The starting design is a 90-residue helical minibinder aimed at a tetratricopeptide repeat protein.

Target: MFGFKKKKKEVPKEMPSLSEEECTRLQQEIKKLEQKLASCEESEKQAKLFEQIGLDYADLDEIEQAISALENSLAHKESIGDGYKRLMSLYNRKRGEAARKGDDQGIDYYMGKMDDMRQIAKKVTIKGNN

Starting binder: SEEDEEDDEEFYEELLEIFKNYPGISEEEAEELAEDAVDYYKEGRKYGYGYSRPDAIYAVWIEAEDNEKLQEALFAAMKVIEKKEKKKKQ

Folding the sequences together gives this model.
């Protein structure tokens, strides 16, 4: 990113309407990934498996399970890839839900989680530059 | 609508004040950040996303992913605006 882009016109984003077939496929994929995870001992591979599980749960709109899986992914290996981006988005969604309910503790909690994510990005960036 | 335009201008002025007073943010940067956030806020309304003011700031924060200085200012603005939105719900 070379400074700020002048303007990024956002294409209308509709969450894809999932067919019963697509939901079943995602659920089956999650089960397969969990089986692989059960026999996996390598931290980097575990992180990738948790990442895909979390992304699949997010596509199913299973927000709590998506967050849990993505947090486990980052606990095994910090990265700023697709899982990182999705987890940040899910935290922001949870912040918004807390705000609409007047849940001040929820707002503070998820703002704190987003700040933690920002610290991860700083660490990865600083290590790469300095 | 006129209510939307007044809402947008109020949001812009609040953001401009926050960014102009944030250490390390130039006046040009403050204007750009506020304008970008308001642009997202207006785009969300136009396309049916339903962006809240904090969500619009979040969108700018994502765009500034490799600029730590701007990200710090944007996060600070999210906190301030979130608290102001809370008071409006009373």
């Amino acid at each position: 990113m070379f400074g700020f882009k002048k303007k990024k016109k956002e294409v209308p984003k509709e969450m894809p309407s999932l067919s019963e077939e697509e939901c079943t496929r995602l659920q089956q994929e999650i089960k397969k990934l969990e089986q692989k995870l059960a026999s996996c001992e390598e931290s980097e591979k575990q992180a990738k498996l948790f990442e895909q599980i979390g992304l699949d749960y997010a596509d199913l709109d299973e927000i709590e399970q998506a967050i849990s899986a993505l947090e486990n992914s980052l606990a095994h290996k910090e990265s700023i890839g697709d899982g990182y981006k999705r987890l940040m988005s899910l935290y922001n969604r949870k912040r918004g839900e807390a705000a609409r309910k007047g849940d001040d503790q929820g707002i503070d909690y998820y703002m704190g989680k987003m700040d933690d994510m920002r610290q991860i990005a700083k660490k990865v960036t600083i290590k790469g530059n300095n | 609508s006129e209510e939307d335009e007044e809402d947008d201008e109020e949001f812009y002025e609040e953001l401009l004040e926050i960014f102009k007073n944030y250490p390390g943010i130039s006046e040009e940067e403050a204007e750009e950040l506020a304008e970008d956030a308001v642009d997202y806020y207006k785009e969300g309304r136009k396309y049916g996303y339903g962006y809240s003011r904090p969500d619009a700031i979040y969108a700018v924060w994502i765009e500034a992913e490799d600029n730590e200085k701007l990200q710090e200012a944007l996060f600070a603005a999210m906190k301030v605006i979130e608290k102001k939105e809370k008071k409006k719900k009373q």

The binder's third and fourth helices lie against a helical face of the target. Its Tyr58, Trp61, Phe75 and Met78 cover a patch formed by target Met88, Met111 and Met114, while charged residues around them pair with target Arg95, Asp104 and Lys122.

Each design below makes one substitution in the template, meaning the best design so far, and is compared with it. All structures and binding effects are computed estimates that only experiments could confirm.

## Design 1: Y51I

Binder Tyr51 sits in the loop before helix 3 and has no stable contact with the target. The predicted binding outlook for Y51I is strongly negative.

The variant has no reliable bound structure. Isoleucine branches close to the backbone and may distort the loop, though the contacts offer no explanation.

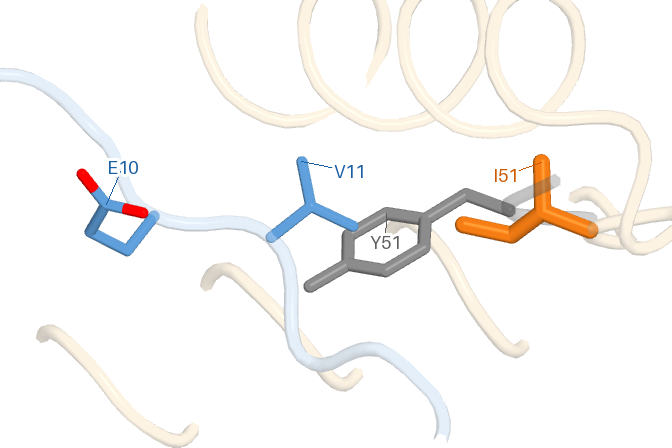
Y51I near target Glu10 and Val11, with the old side chain in gray, the new one in orange and target residues in blue. Only one of the repeated predictions is pictured each time, with dashes for its possible hydrogen bonds; the description keeps to bonds found in a majority of the models.

## Design 2: P54I

Binder Pro54, early in helix 3, just grazes target Arg95. With a change to isoleucine, affinity is expected to decrease.

The binder's placement becomes uncertain. Proline often suits the first turn of a helix, so its job may be to shape this part of the binder.

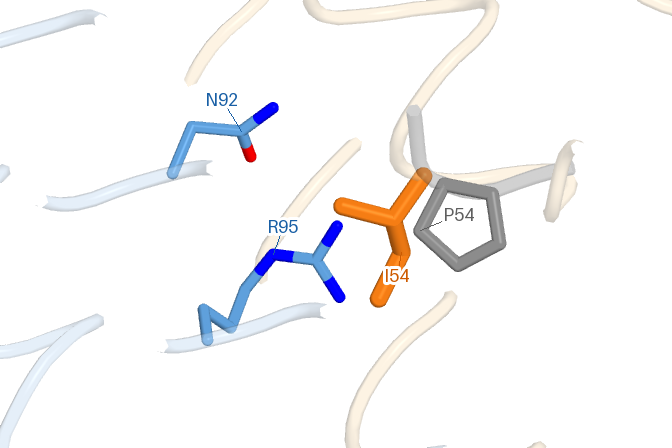
P54I beside target Asn92 and Arg95.

## Design 3: E43R

This substitution reverses the charge of binder Glu43, a helix 2 residue that brushes target Lys9. Honestly, the E43R mutant looks like a big step backward in predicted binding.

No convincing complex emerges. Target Lys9 belongs to a run of lysines, which plausibly welcomes glutamate and repels arginine.

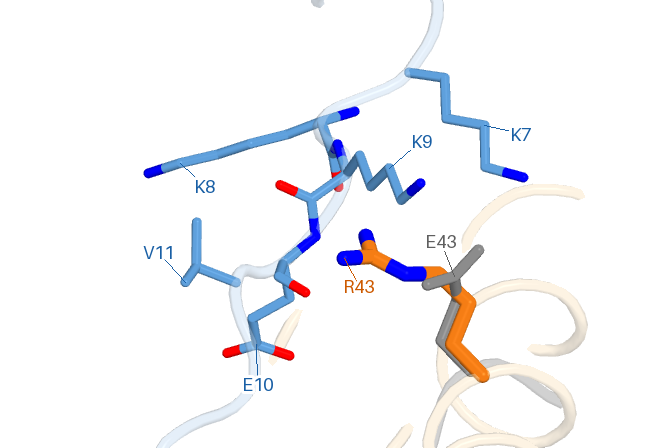
E43R laid onto the template's pose, with target Lys7, Lys8, Lys9, Glu10 and Val11.

## Design 4: Y40E

Binder Tyr40, also on helix 2, makes only glancing contact with target Lys8. Once Y40E is in the sequence, predicted affinity is about unchanged, and the template stays.

Glu40 finds no lasting partner, and the binder shifts. Its Lys79 gains a salt bridge to target Asp115, while its Glu68 stops resting against target Lys122. These changes may offset each other.

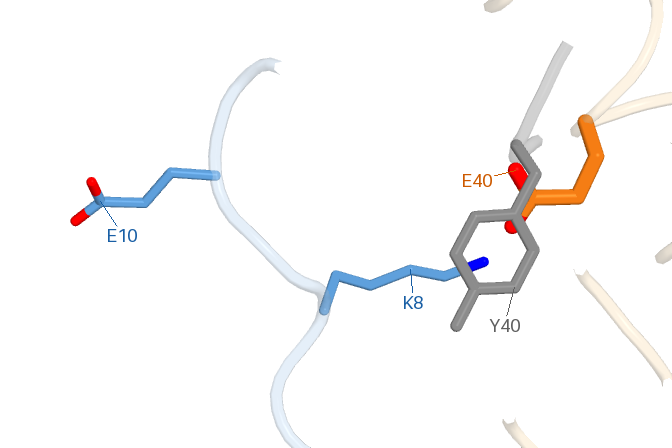
Y40E with target Lys8 and Glu10.

## Design 5: M78L

On helix 4, binder Met78 leans against target Met111. M78L, within the binding region, is predicted to disfavor binding.

The variant cannot be placed on the target with confidence. Leucine is also hydrophobic, but it is shorter and branched, and may fit less well among the target's methionines.

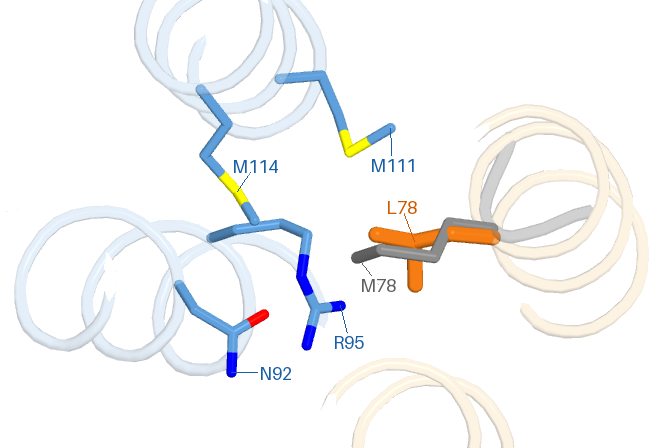
M78L among target Asn92, Arg95, Met111 and Met114.

## Design 6: L70K

Binder Leu70, in helix 4, has no consistent partner on the target. With L70K introduced, computed affinity holds steady, and the substitution is not kept.

Lysine makes no lasting contact either, which probably explains why such a different side chain is tolerated.

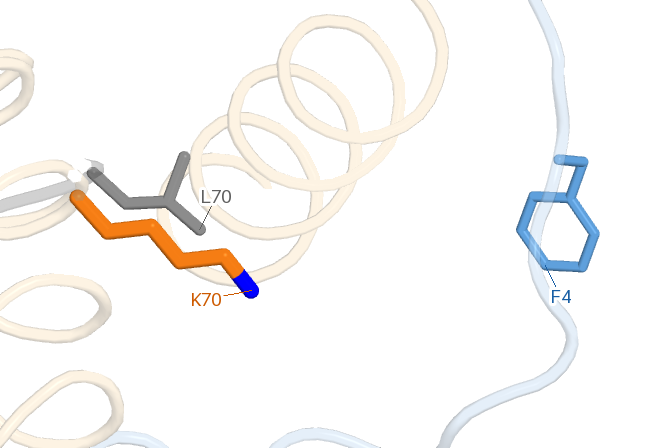
L70K near target Phe4.

## Design 7: Y40N

Here binder Tyr40, which skims target Lys8, becomes a small, neutral asparagine. The modelled outlook for binding is sharply negative.

No dependable binding mode appears. Losing the ring cannot be the whole reason, since glutamate is tolerated. Perhaps glutamate compensates through its charge near the target's lysines, whereas asparagine lacks that charge and supports helices poorly.

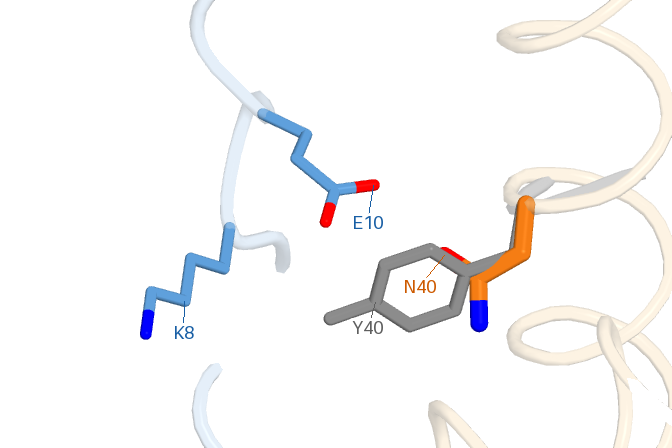
Y40N superimposed on the template's pose, with target Lys8 and Glu10.

## Design 8: D55Y

Binder Asp55, in helix 3, hydrogen-bonds to target Asn92 and forms a salt bridge with target Arg95. If it becomes tyrosine, affinity is predicted to drop steeply.

The complex is no longer well defined. Tyrosine removes the charge that complements Arg95 and probably crowds a spot suited to a short side chain.

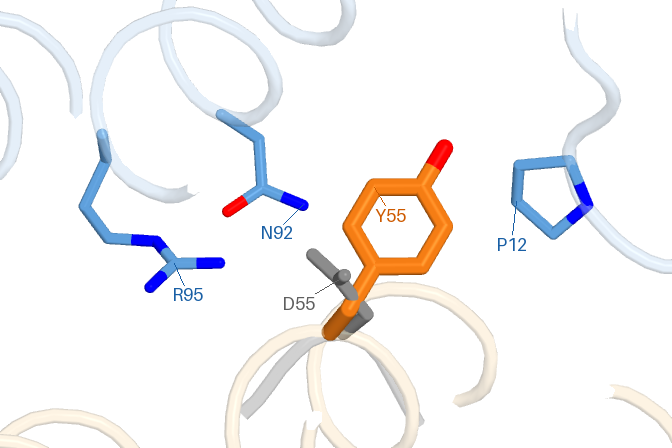
D55Y with target Pro12, Asn92 and Arg95.

## Design 9: F75Y

Binder Phe75, in helix 4, lies against target Met111 and Asp115, and F75Y adds just a hydroxyl to its ring. In the predictions, this mutant looks like a major setback.

It has no trustworthy position on the target. A likely reason is that the hydroxyl would be buried without enough room or a good hydrogen-bond partner.

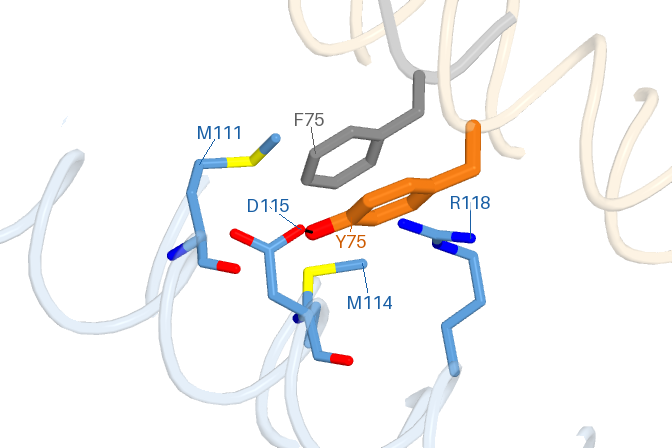
F75Y against target Met111, Met114, Asp115 and Arg118.

## Design 10: K86F

Near the end of helix 4, binder Lys86 rests on target Asp104 and forms a salt bridge with it. Once K86F is in place, predicted affinity is much higher, and this design becomes the template.

Phe86 lies over target Gly102 and Asp104. Binder Lys83 picks up salt bridges to target Asp104 and Asp108, while binder Tyr58 loses its hydrogen bond to the backbone of target Ser89. Glycine leaves the backbone exposed, which may suit a flat ring, and Lys83 appears to take over the charge pairing.

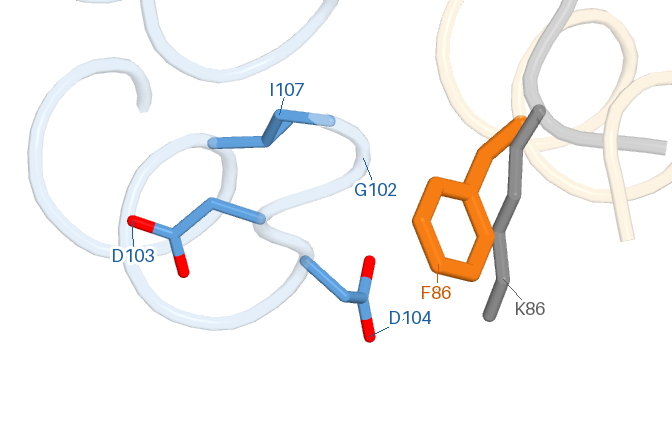
K86F beside target Gly102, Asp103, Asp104 and Ile107.

## Design 11: Y40W

In the new template, binder Tyr40 sits against target Lys9. Y40W is predicted to favor binding, and it joins K86F in the template.

Trp40 spans target Lys9, Glu10 and Val11. Binder Asp36 gains a salt bridge to Lys9, binder Asp39 settles against that same lysine, and binder Glu32 reaches target Met1. The larger ring plausibly helps hold the target's N-terminal stretch along helix 2.

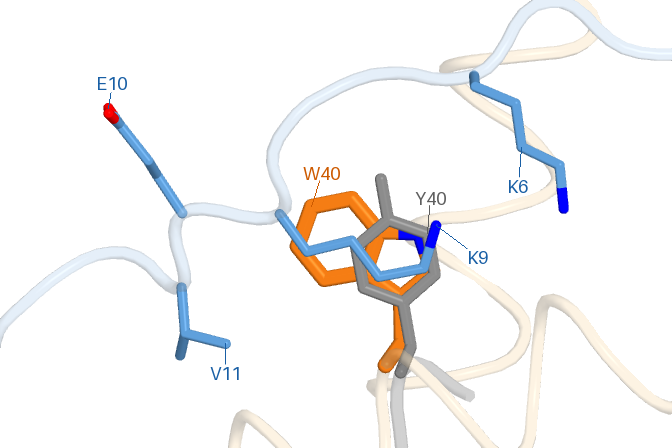
Y40W with target Lys6, Lys9, Glu10 and Val11.

## Design 12: K89E

Binder Lys89, at the tip of helix 4, hydrogen-bonds to the backbone of target Ala99. With K89E introduced, modelled affinity falls.

Glu89 has no persistent contact, probably because it cannot donate a hydrogen bond to a backbone carbonyl. Elsewhere, binder Glu32 moves from target Met1 to Phe2, and binder Leu70 loses a contact that this template makes with target Phe4.

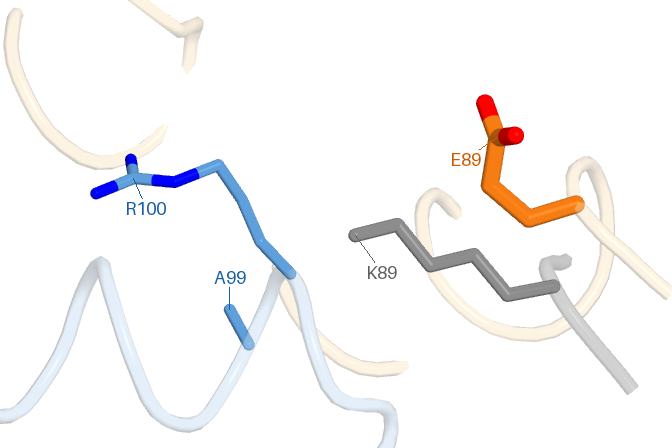
K89E near target Ala99 and Arg100.

## Design 13: F75Y

F75Y now goes into the updated template, where binder Phe75 touches target Met111, Met114, Asp115 and Arg118. The computed binding outlook is again strongly negative.

As before, no reliable complex forms in the model. The same result in two backgrounds strengthens the inference that this site needs a nonpolar ring tip.

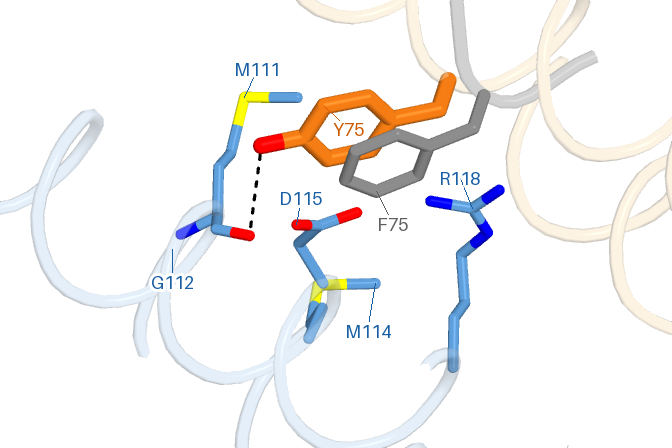
F75Y among target Met111, Gly112, Met114, Asp115 and Arg118.

## Design 14: F86N

Binder Phe86 covers target Gly102 and Asp104. With asparagine in its place, affinity is expected to decrease, so phenylalanine stays.

Asn86 hydrogen-bonds to target Asp104 and touches Ile107 but leaves Gly102 uncovered, and binder Glu32 parts from target Met1. Both lysine and asparagine offer Asp104 a polar partner and both trail phenylalanine, suggesting that covering this surface matters more.

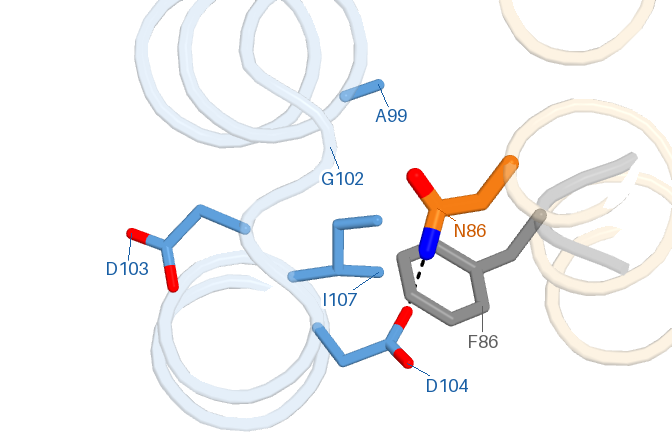
F86N with target Ala99, Gly102, Asp103, Asp104 and Ile107.

## Design 15: W61F

Binder Trp61, in helix 3, presses against target Met88, Met114 and Arg118. The W61F mutant looks like an improvement in predicted binding, and it becomes the template.

Phe61 keeps Met88 and Arg118 but no longer reaches Met114. Binder Glu32 loses target Met1, and the bond from binder Tyr58 to target Ser89, which comes and goes between models, is absent. These losses do not explain the gain, although a smaller ring may fit with less strain.

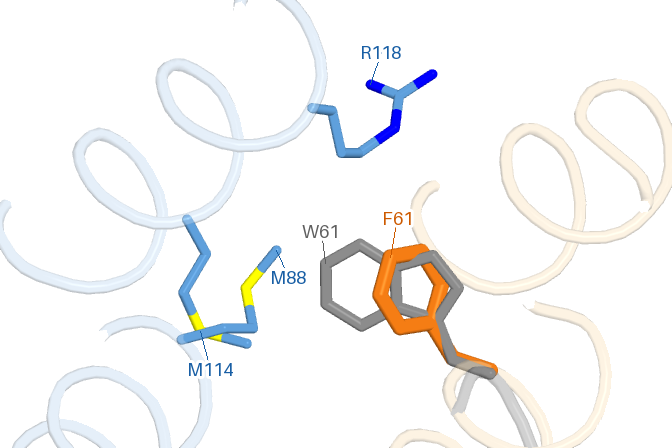
W61F against target Met88, Met114 and Arg118.

## Design 16: E68D

Binder Glu68, at the start of helix 4, lies along target Lys122 and forms a salt bridge with it. Once E68D is in the sequence, computed affinity is essentially the same, and the template keeps glutamate.

The shorter Asp68 still touches Lys122 but pairs its charge with target Arg118, apparently an even trade.

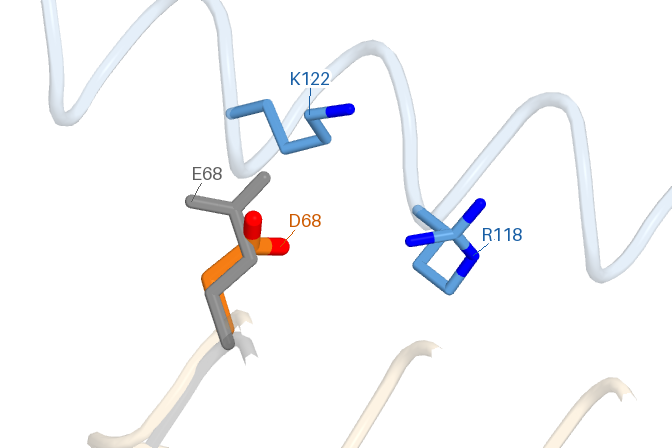
E68D with target Arg118 and Lys122.

## The overall best design

Design 15, carrying Y40W, W61F and K86F, is the best of the series. Its interface is modelled with confidence, and its predicted binding is far better than the starting design's.

Final binder: SEEDEEDDEEFYEELLEIFKNYPGISEEEAEELAEDAVDWYKEGRKYGYGYSRPDAIYAVFIEAEDNEKLQEALFAAMKVIEKKEFKKKQ

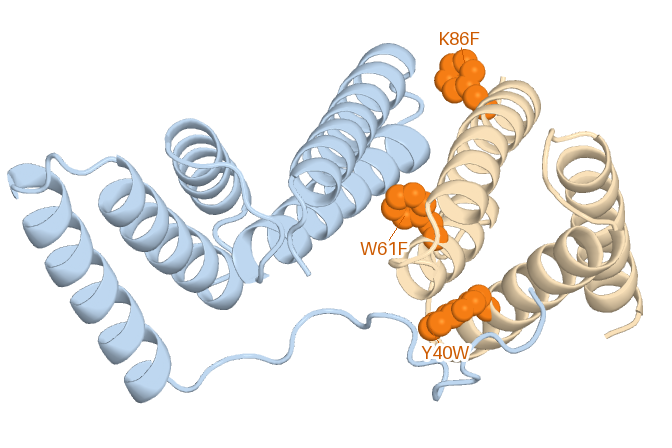
The whole final complex, with the target in pale blue, the binder in pale orange and the side chains changed by Y40W, W61F and K86F as orange spheres.

## What this target wants

The predictions favor a hydrophobic center, with binder Tyr58, Phe61, Phe75 and Met78 covering the target's methionine patch. Fit seems to count for more than size: phenylalanine does better than tryptophan at 61, and methionine better than leucine at 78. Toward the edges, they favor aromatic rings, with binder Phe86 over target Gly102 and Asp104, and binder Trp40 along target Lys9 to Val11.

Acidic binder residues meet the target's positive charges: Asp55 and Glu82 at Arg95, Asp36, Glu43 and Glu63 around Lys9, and either acid at position 68 near Lys122. At the far end, lysine is preferred to glutamate at binder position 89, where it bonds to the target's backbone.

The predictions argue against a hydroxyl on binder Phe75, tyrosine at 55, arginine at 43 and asparagine at 40 or 86. They also favor keeping binder Tyr51 and Pro54 over isoleucine, so a residue with little initial contact is not necessarily free to change.